Design review: a nanobody against a NifU N-terminal domain protein

The starting design was a 112-residue nanobody that sat against a largely helical patch of its target, the NIF system FeS cluster assembly NifU N-terminal domain-containing protein from Pseudomonadota. All structures and binding changes described here were computed, not measured in the lab.

Target sequence: MIDQLYQKAILKHAAAAIGHGAVDPADRHLTVHNPLCGDRITVSLTLEGEKISSFAHKTKACVLCQASASILAESIVNETHESLEIVYQNLKSGLSDKQLTEWPEDKWRALHIFQPVSDHKNRFTCVTLPFEATLKALNGDKS

Starting nanobody: EVQLVESGGGLVQAGGSLRLSCVASGISVSMMDVAWYRQPPGNERDWVATIADLGTAEADSVKGRFTVSRDNAKNTLYLQMNSLEPEDTATYYCWDFKHDIWGQGTLVTVSS

Co-folded model of the target and the binder:
């Protein structure tokens, strides 16, 4: 296995903690809890038209969720609900099909670091939770 | 009440070594995932190293010189800093990102 390079990348992204904090005032704010592993994430964001203009998260979660939230925060500005849904569906299918290395946009390529997670279905939600929380928040869900 | 307290900072000459401690209370360090950050004077916080269940990692600027470790018996995390350079001068913080708890920081000054 070549897992050390992926492990280092995951730890580096988790520690970078891009977007950690809160946006106040926020147009959308939601806390989501994964009851299976205890991970919790709060997302807050603003919208300018249909585009996300700012984004923050607070995670109390494993390193996979932290890394995923950081990558999301790094690249989410200027996405729309529709475009983020496409990214989310690609992430889900990439995990299931073990093909996280091909992304239509360069800014989402960092998600390839989760390739080893594809062998561990019980950890998929750790990676997807930040995207799920954000999409639910964009849908108007409230904490 | 959960707290993290850093210590071990001080003045050291270039080429020297220091070991920073992050002592936890109210929680076992075995339950924590911790990143060390540093804030150079007048600059933003920079990531230094992480110790978590997945393993350890260090920033490229400190790789080979800094090592993170955990001592469960003393409920303490360590940052061993070797071959110190003036560019390593900063206030060093530990952050338990699993529980979102920050320490208050310890100042390290490296003189040429």

Residues are numbered sequentially along each chain, not by an antibody scheme. From the nanobody's framework, Tyr37 hydrogen-bonded to the backbone of target Ala15, Trp47 lay against target Lys12 and Ala15, and Asp60 formed a salt bridge with target Lys8, which also had the like charge of binder Lys63 nearby. In CDR2, Thr50, Leu54 and Ala57 gathered around target Leu11. In CDR3, Trp95 touched target Ala17 and His20, Phe97 rested on target Val63 and Gln66, and Asp100 hydrogen-bonded to target His20. Each swap was made in the best nanobody so far, called the parent sequence.

Round 1. For the phenylalanine 97 to methionine variant, binding was expected to be stronger than the starting design's. This CDR3 residue kept its contacts with target Val63 and Gln66 and added a hydrogen bond between its backbone and that of target Ala61. Binder Asp33 gained packing and a hydrogen bond at target Val63, and binder Lys98 reached Ala61, while binder Trp95 left target Ala17 and His20. A flexible hydrophobic chain may have let the loop settle closer than the rigid ring did. The swap was carried forward.

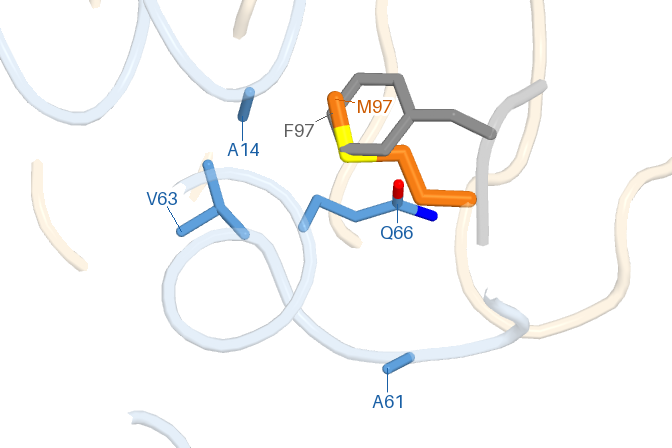
Phenylalanine 97 to methionine, with the old side chain in gray, the new one in orange, and target Ala14, Ala61, Val63 and Gln66 in blue. Each close-up shows one of several predicted models, with close polar atoms joined by dashes; some don't hold up in repeat predictions, and the text doesn't count them.

Round 2. Versus the parent sequence, glycine 55 to tyrosine was predicted to bind far worse. The CDR2 glycine had only grazed target Gln7 and Leu11. The variant could not be placed reliably on the target, so there were no trustworthy new contacts to explain the loss.

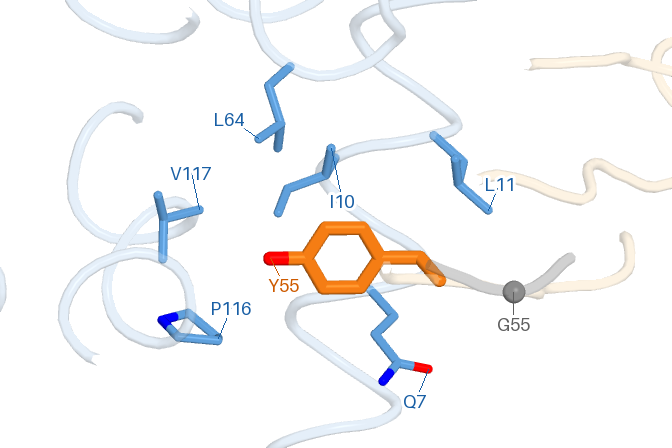
Glycine 55 to tyrosine, with target Gln7, Ile10, Leu11 and Leu64.

Round 3. Compared with the parent sequence, the binder carrying glycine 55 to asparagine showed a large loss of predicted affinity. Its position on the target was again uncertain. Asparagine is polar and much smaller than tyrosine, so aromatic bulk alone seemed an unlikely cause.

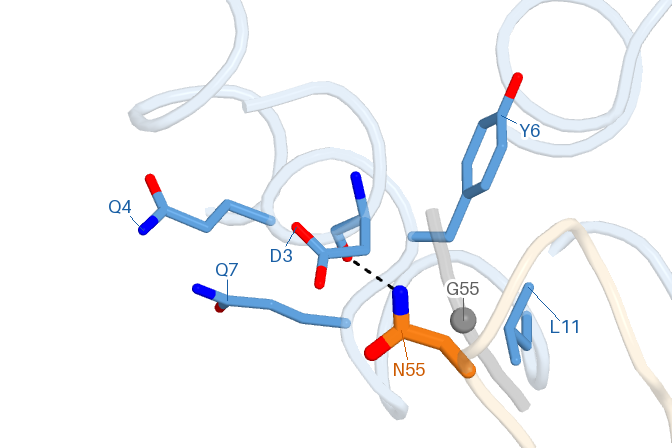
Glycine 55 to asparagine, with target Tyr6, Gln7 and Leu11.

Round 4. Modeling suggested that glycine 55 to glutamine greatly loosened binding relative to the parent sequence. The longer, more flexible amide also gave no dependable arrangement in place of glycine's light contact with the target helix.

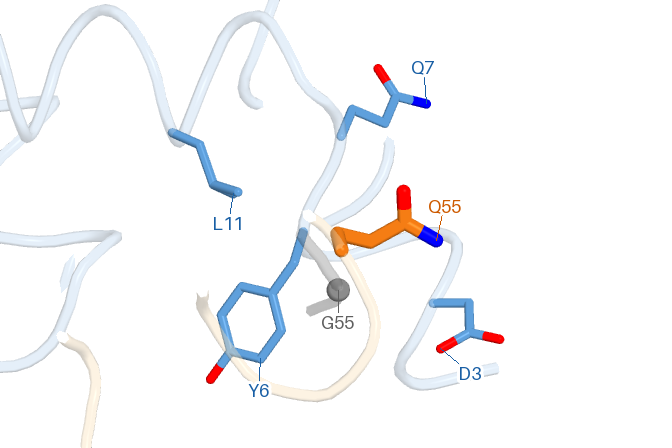
Glycine 55 to glutamine, with target Asp3, Tyr6, Gln7 and Leu11.

Round 5. With glycine 55 to tryptophan, binding was expected to be weaker than the parent sequence's. The nanobody sat differently, with the indole against target Ala14, Ala15, Val63 and Gln66, and hydrogen bonds from the residue to Gln66 and the Ala14 backbone. These contacts belonged to a different binding mode, so they were not simply additions to the existing interface.

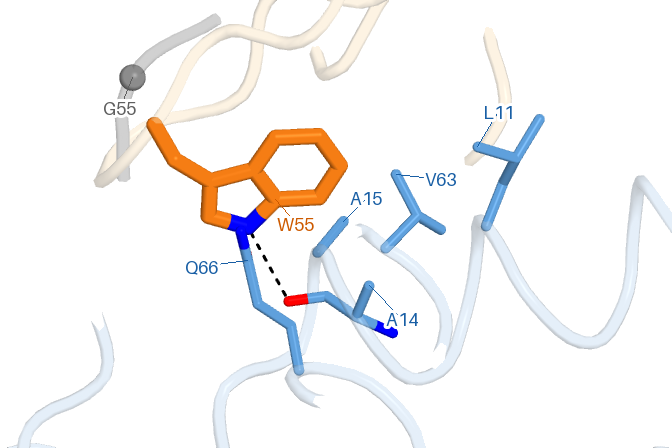
Glycine 55 to tryptophan, with the old binder laid onto the new pose beside target Ala14, Ala15, Val63 and Gln66.

Round 6. Against the parent sequence, leucine 54 to proline was computed to bind worse. This CDR2 leucine had lain against target Gln7 and Val63, its backbone hydrogen-bonded to Gln7, whereas the variant had no convincing placement. Proline has less reach, restricts the backbone and lacks an amide hydrogen, any of which could have mattered.

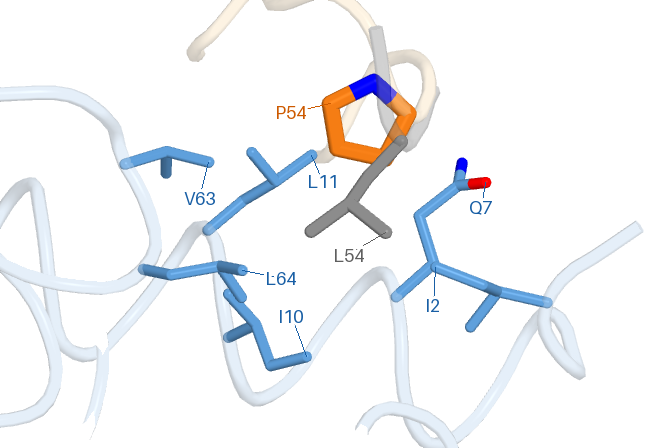
Leucine 54 to proline, with target Gln7, Ile10, Leu11 and Val63.

Round 7. The binder carrying aspartate 53 to glycine showed about the same predicted affinity as the parent sequence. The CDR2 aspartate had made no consistent contact, and glycine only brushed target Tyr6. Binder Ala52 also met Tyr6 and binder Trp95 met target Gln66, without net benefit. The swap was not kept.

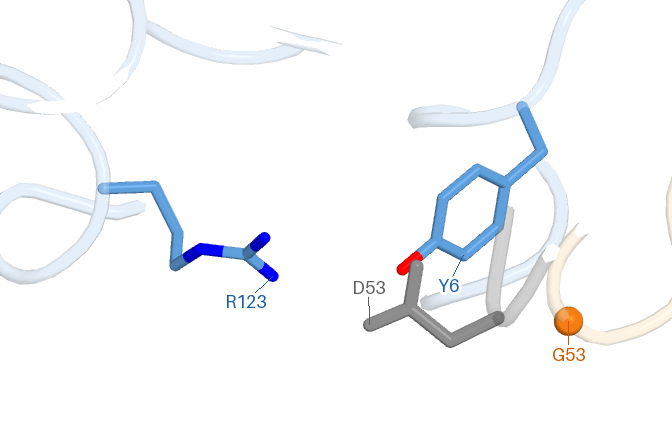
Aspartate 53 to glycine, with target Tyr6 and Arg123.

Round 8. Modeling indicated that leucine 54 to asparagine made binding much looser than the parent sequence's. No reliable complex emerged. Asparagine is close to leucine in size but polar, which suggested that the surface around target Val63 needed a hydrophobic partner.

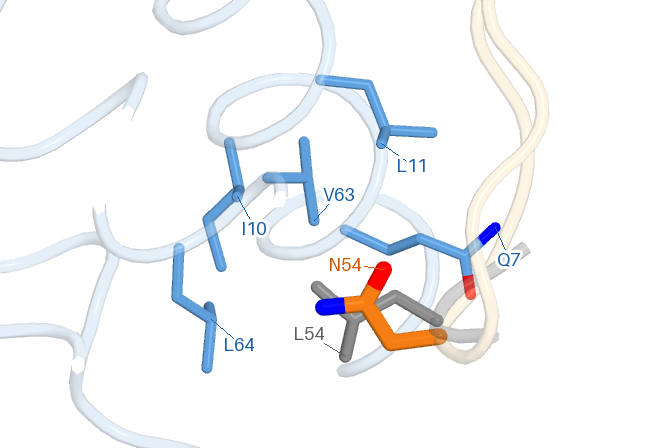
Leucine 54 to asparagine, with the variant laid onto the earlier design's pose beside target Gln7, Ile10, Leu11, Val63 and Leu64.

Round 9. For glycine 55 to aspartate, expected binding was far weaker than the parent sequence's, and the nanobody's placement was uncertain. Aromatic, amide and acidic replacements had now all fared poorly. Since glycine itself hardly touched the target, its value probably lay in leaving room or permitting a backbone turn that other residues disfavor.

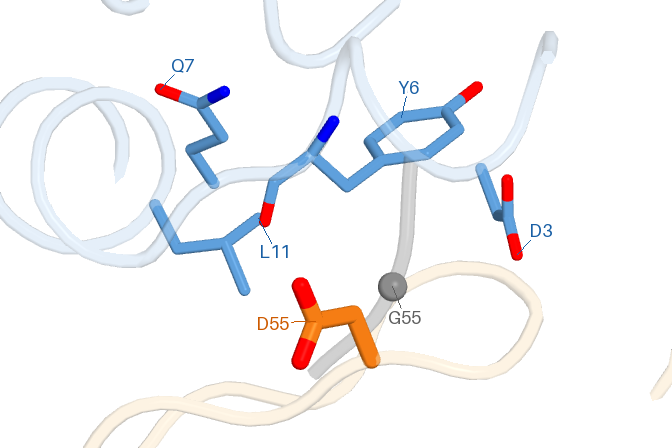
Glycine 55 to aspartate, with target Asp3, Tyr6, Gln7 and Leu11.

Round 10. Versus the parent sequence, leucine 54 to glutamine was predicted to bind far worse. Leucine's contacts with target Gln7 and Val63 gave way to an ill-defined complex. As with asparagine, the cost of burying an amide against nonpolar side chains was a plausible cause.

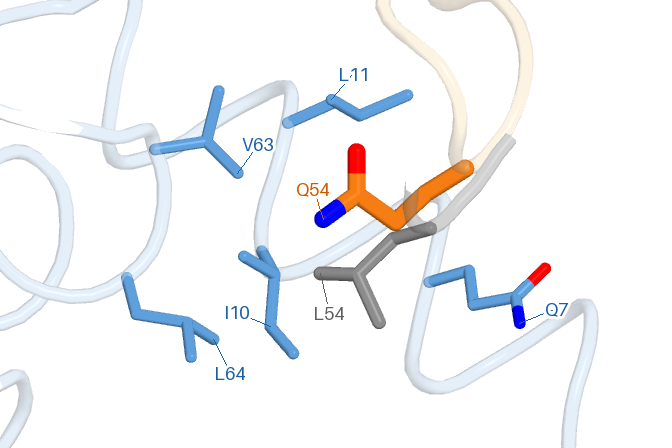
Leucine 54 to glutamine, with target Gln7, Ile10, Leu11, Val63 and Leu64.

Round 11. In comparison to the parent sequence, the binder carrying alanine 57 to valine lost predicted affinity. This CDR2 alanine had fitted against target Lys8 and Leu11, and valine touched both plus Lys12. The wider contact did not help, perhaps because a branched side chain crowded a spot suited to a methyl group.

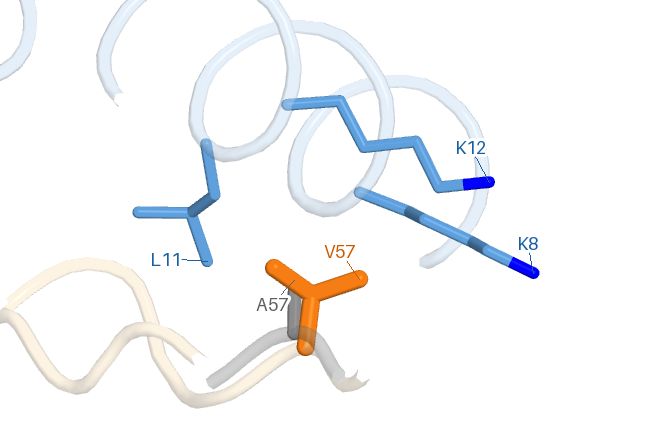
Alanine 57 to valine, with target Lys8, Leu11 and Lys12.

Round 12. The modeled complex suggested that lysine 98 to arginine tightened binding over the parent sequence. The CDR3 lysine had touched only target Ala61, while arginine also lay against Cys62 and formed a salt bridge with target Asp39. Binder Tyr37 regained its packing against target Ala15. With the charge unchanged, arginine's longer reach and broad guanidinium group probably made the difference. The swap joined Met97 in the parent sequence.

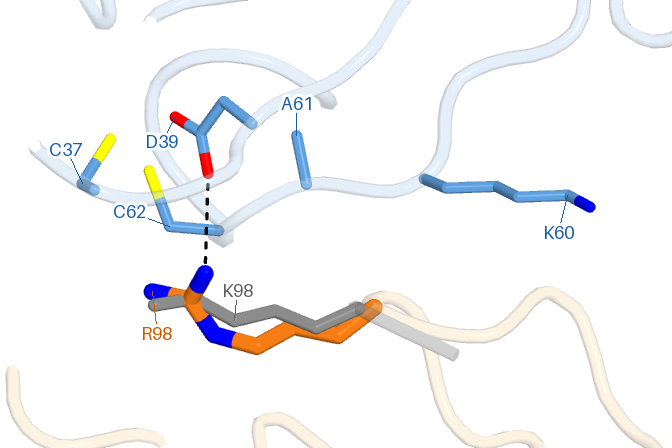
Lysine 98 to arginine, with target Asp39, Ala61 and Cys62.

Round 13. For the valine 29 to alanine variant, binding was expected to be stronger than the parent sequence's. Neither residue at this CDR1 position made lasting contact with the target, so the contacts did not explain the gain. The swap was kept.

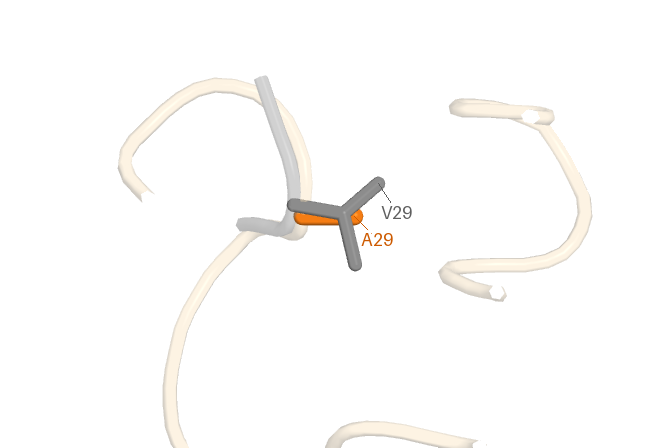
Valine 29 to alanine, with no target residue close enough to be drawn.

Round 14. Aspartate 53 to asparagine was predicted to bind about as well as the parent sequence. The aspartate by now made glancing contact with target Arg123, which asparagine did not maintain. The backbone of binder Thr56 gained a hydrogen bond to target Lys8, and binder Lys63 no longer sat near that like charge. The acid seemed dispensable at this stage, but the swap offered no advantage and was dropped.

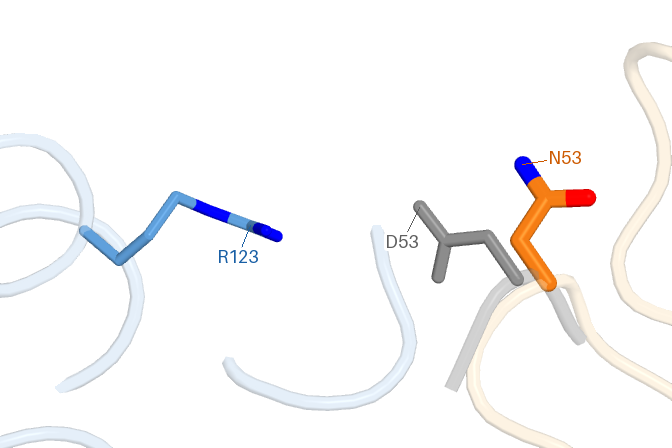
Aspartate 53 to asparagine, with target Arg123.

Round 15. Compared with the parent sequence, the binder carrying leucine 54 to isoleucine gained predicted affinity. Leucine at this point touched target Gln7, Ile10, Leu11 and Val63, and isoleucine extended that patch to Leu64. Binder Asp53 formed a salt bridge with target Arg123. Target Lys8 gained a salt bridge with binder Asp60 and a hydrogen bond with the backbone of binder Glu58, and was clear of binder Lys63. Moving the branch point while staying hydrophobic may have seated the whole loop better. The swap was carried forward.

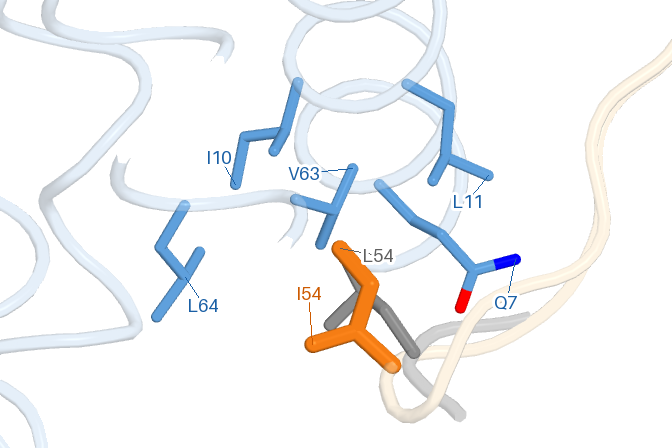
Leucine 54 to isoleucine, with target Gln7, Ile10, Leu11, Val63 and Leu64.

Round 16. The modeled complex suggested that aspartate 53 to tryptophan greatly loosened binding versus the parent sequence. The indole lay against target Leu64 and Arg123, but the Arg123 salt bridge was gone, as were the bonds from binder Glu58 and Asp60 to target Lys8. New contacts from binder Asp33, Thr56 and Arg98 did not compensate. Because glycine and asparagine had been tolerated, bulk was a likely cause, although both were tried before the salt bridge formed and lost charge could also have counted.

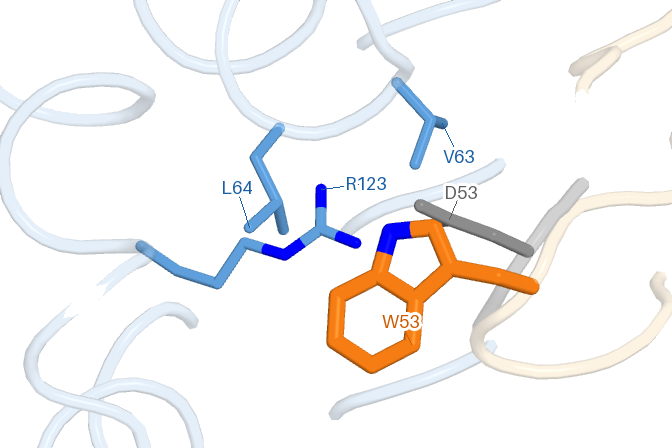
Aspartate 53 to tryptophan, with target Val63, Leu64 and Arg123.

Round 17. With aspartate 100 to leucine, binding was expected to be weaker than the parent sequence's. The CDR3 aspartate had rested against target Lys60, and leucine added His20 and Thr59. Binder Arg98 recovered its lapsed salt bridge with target Asp39, but binder Lys63 again approached target Lys8. An acid probably suited the polar surroundings of Lys60 better than a hydrocarbon did. The swap was not kept.

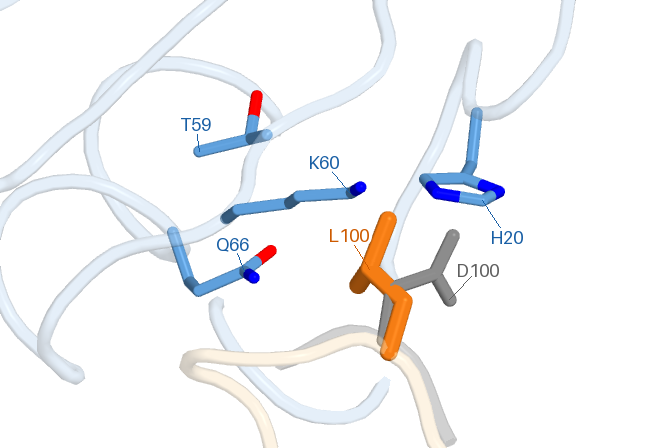
Aspartate 100 to leucine, with target His20, Thr59, Lys60 and Gln66.

The best design came from round 15 and combined valine 29 to alanine, leucine 54 to isoleucine, phenylalanine 97 to methionine and lysine 98 to arginine. It was predicted to bind far better than the starting design, with a confidently modeled interface.

Final nanobody: EVQLVESGGGLVQAGGSLRLSCVASGISASMMDVAWYRQPPGNERDWVATIADIGTAEADSVKGRFTVSRDNAKNTLYLQMNSLEPEDTATYYCWDMRHDIWGQGTLVTVSS

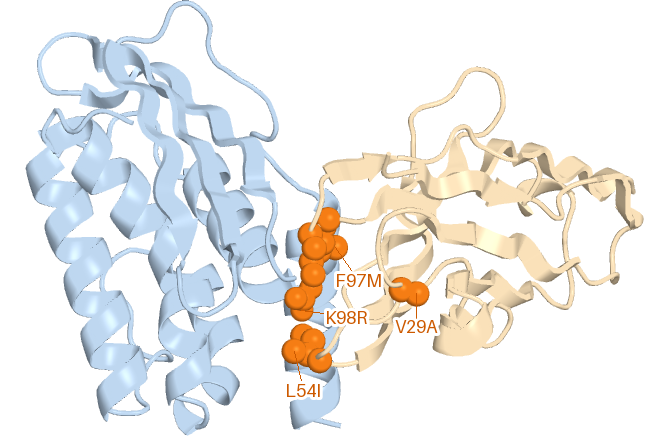
The whole final complex, with the target in pale blue, the binder in pale orange, and side chains that differ from the start as orange spheres.

The predictions favored a binder that covered both the target helix from Gln7 to Ala15 and the target stretch from Lys60 to Gln66. In CDR2, that meant a branched hydrophobic residue at 54, preferably isoleucine, with glycine at 55 and alanine at 57. In CDR3, it meant flexible methionine at 97, arginine at 98 and aspartate at 100. Arg98 ended up against target Ala61 and Cys62 but near the like charge of Arg123, so its bridge to Asp39 was not dependable. Alanine was preferred at binder position 29 for no evident reason.

Binder Tyr37, Trp47 and Thr50 supported the helix contact, binder Asp33 bonded to the target Val63 backbone, and binder Asp53 and Asp60 paired with target Arg123 and Lys8, though of these only Asp53 was varied. The predictions disfavored every replacement tried for Gly55, amides or proline at 54, tryptophan at 53, valine at 57 and leucine at 100, even where the new side chain touched more of the target.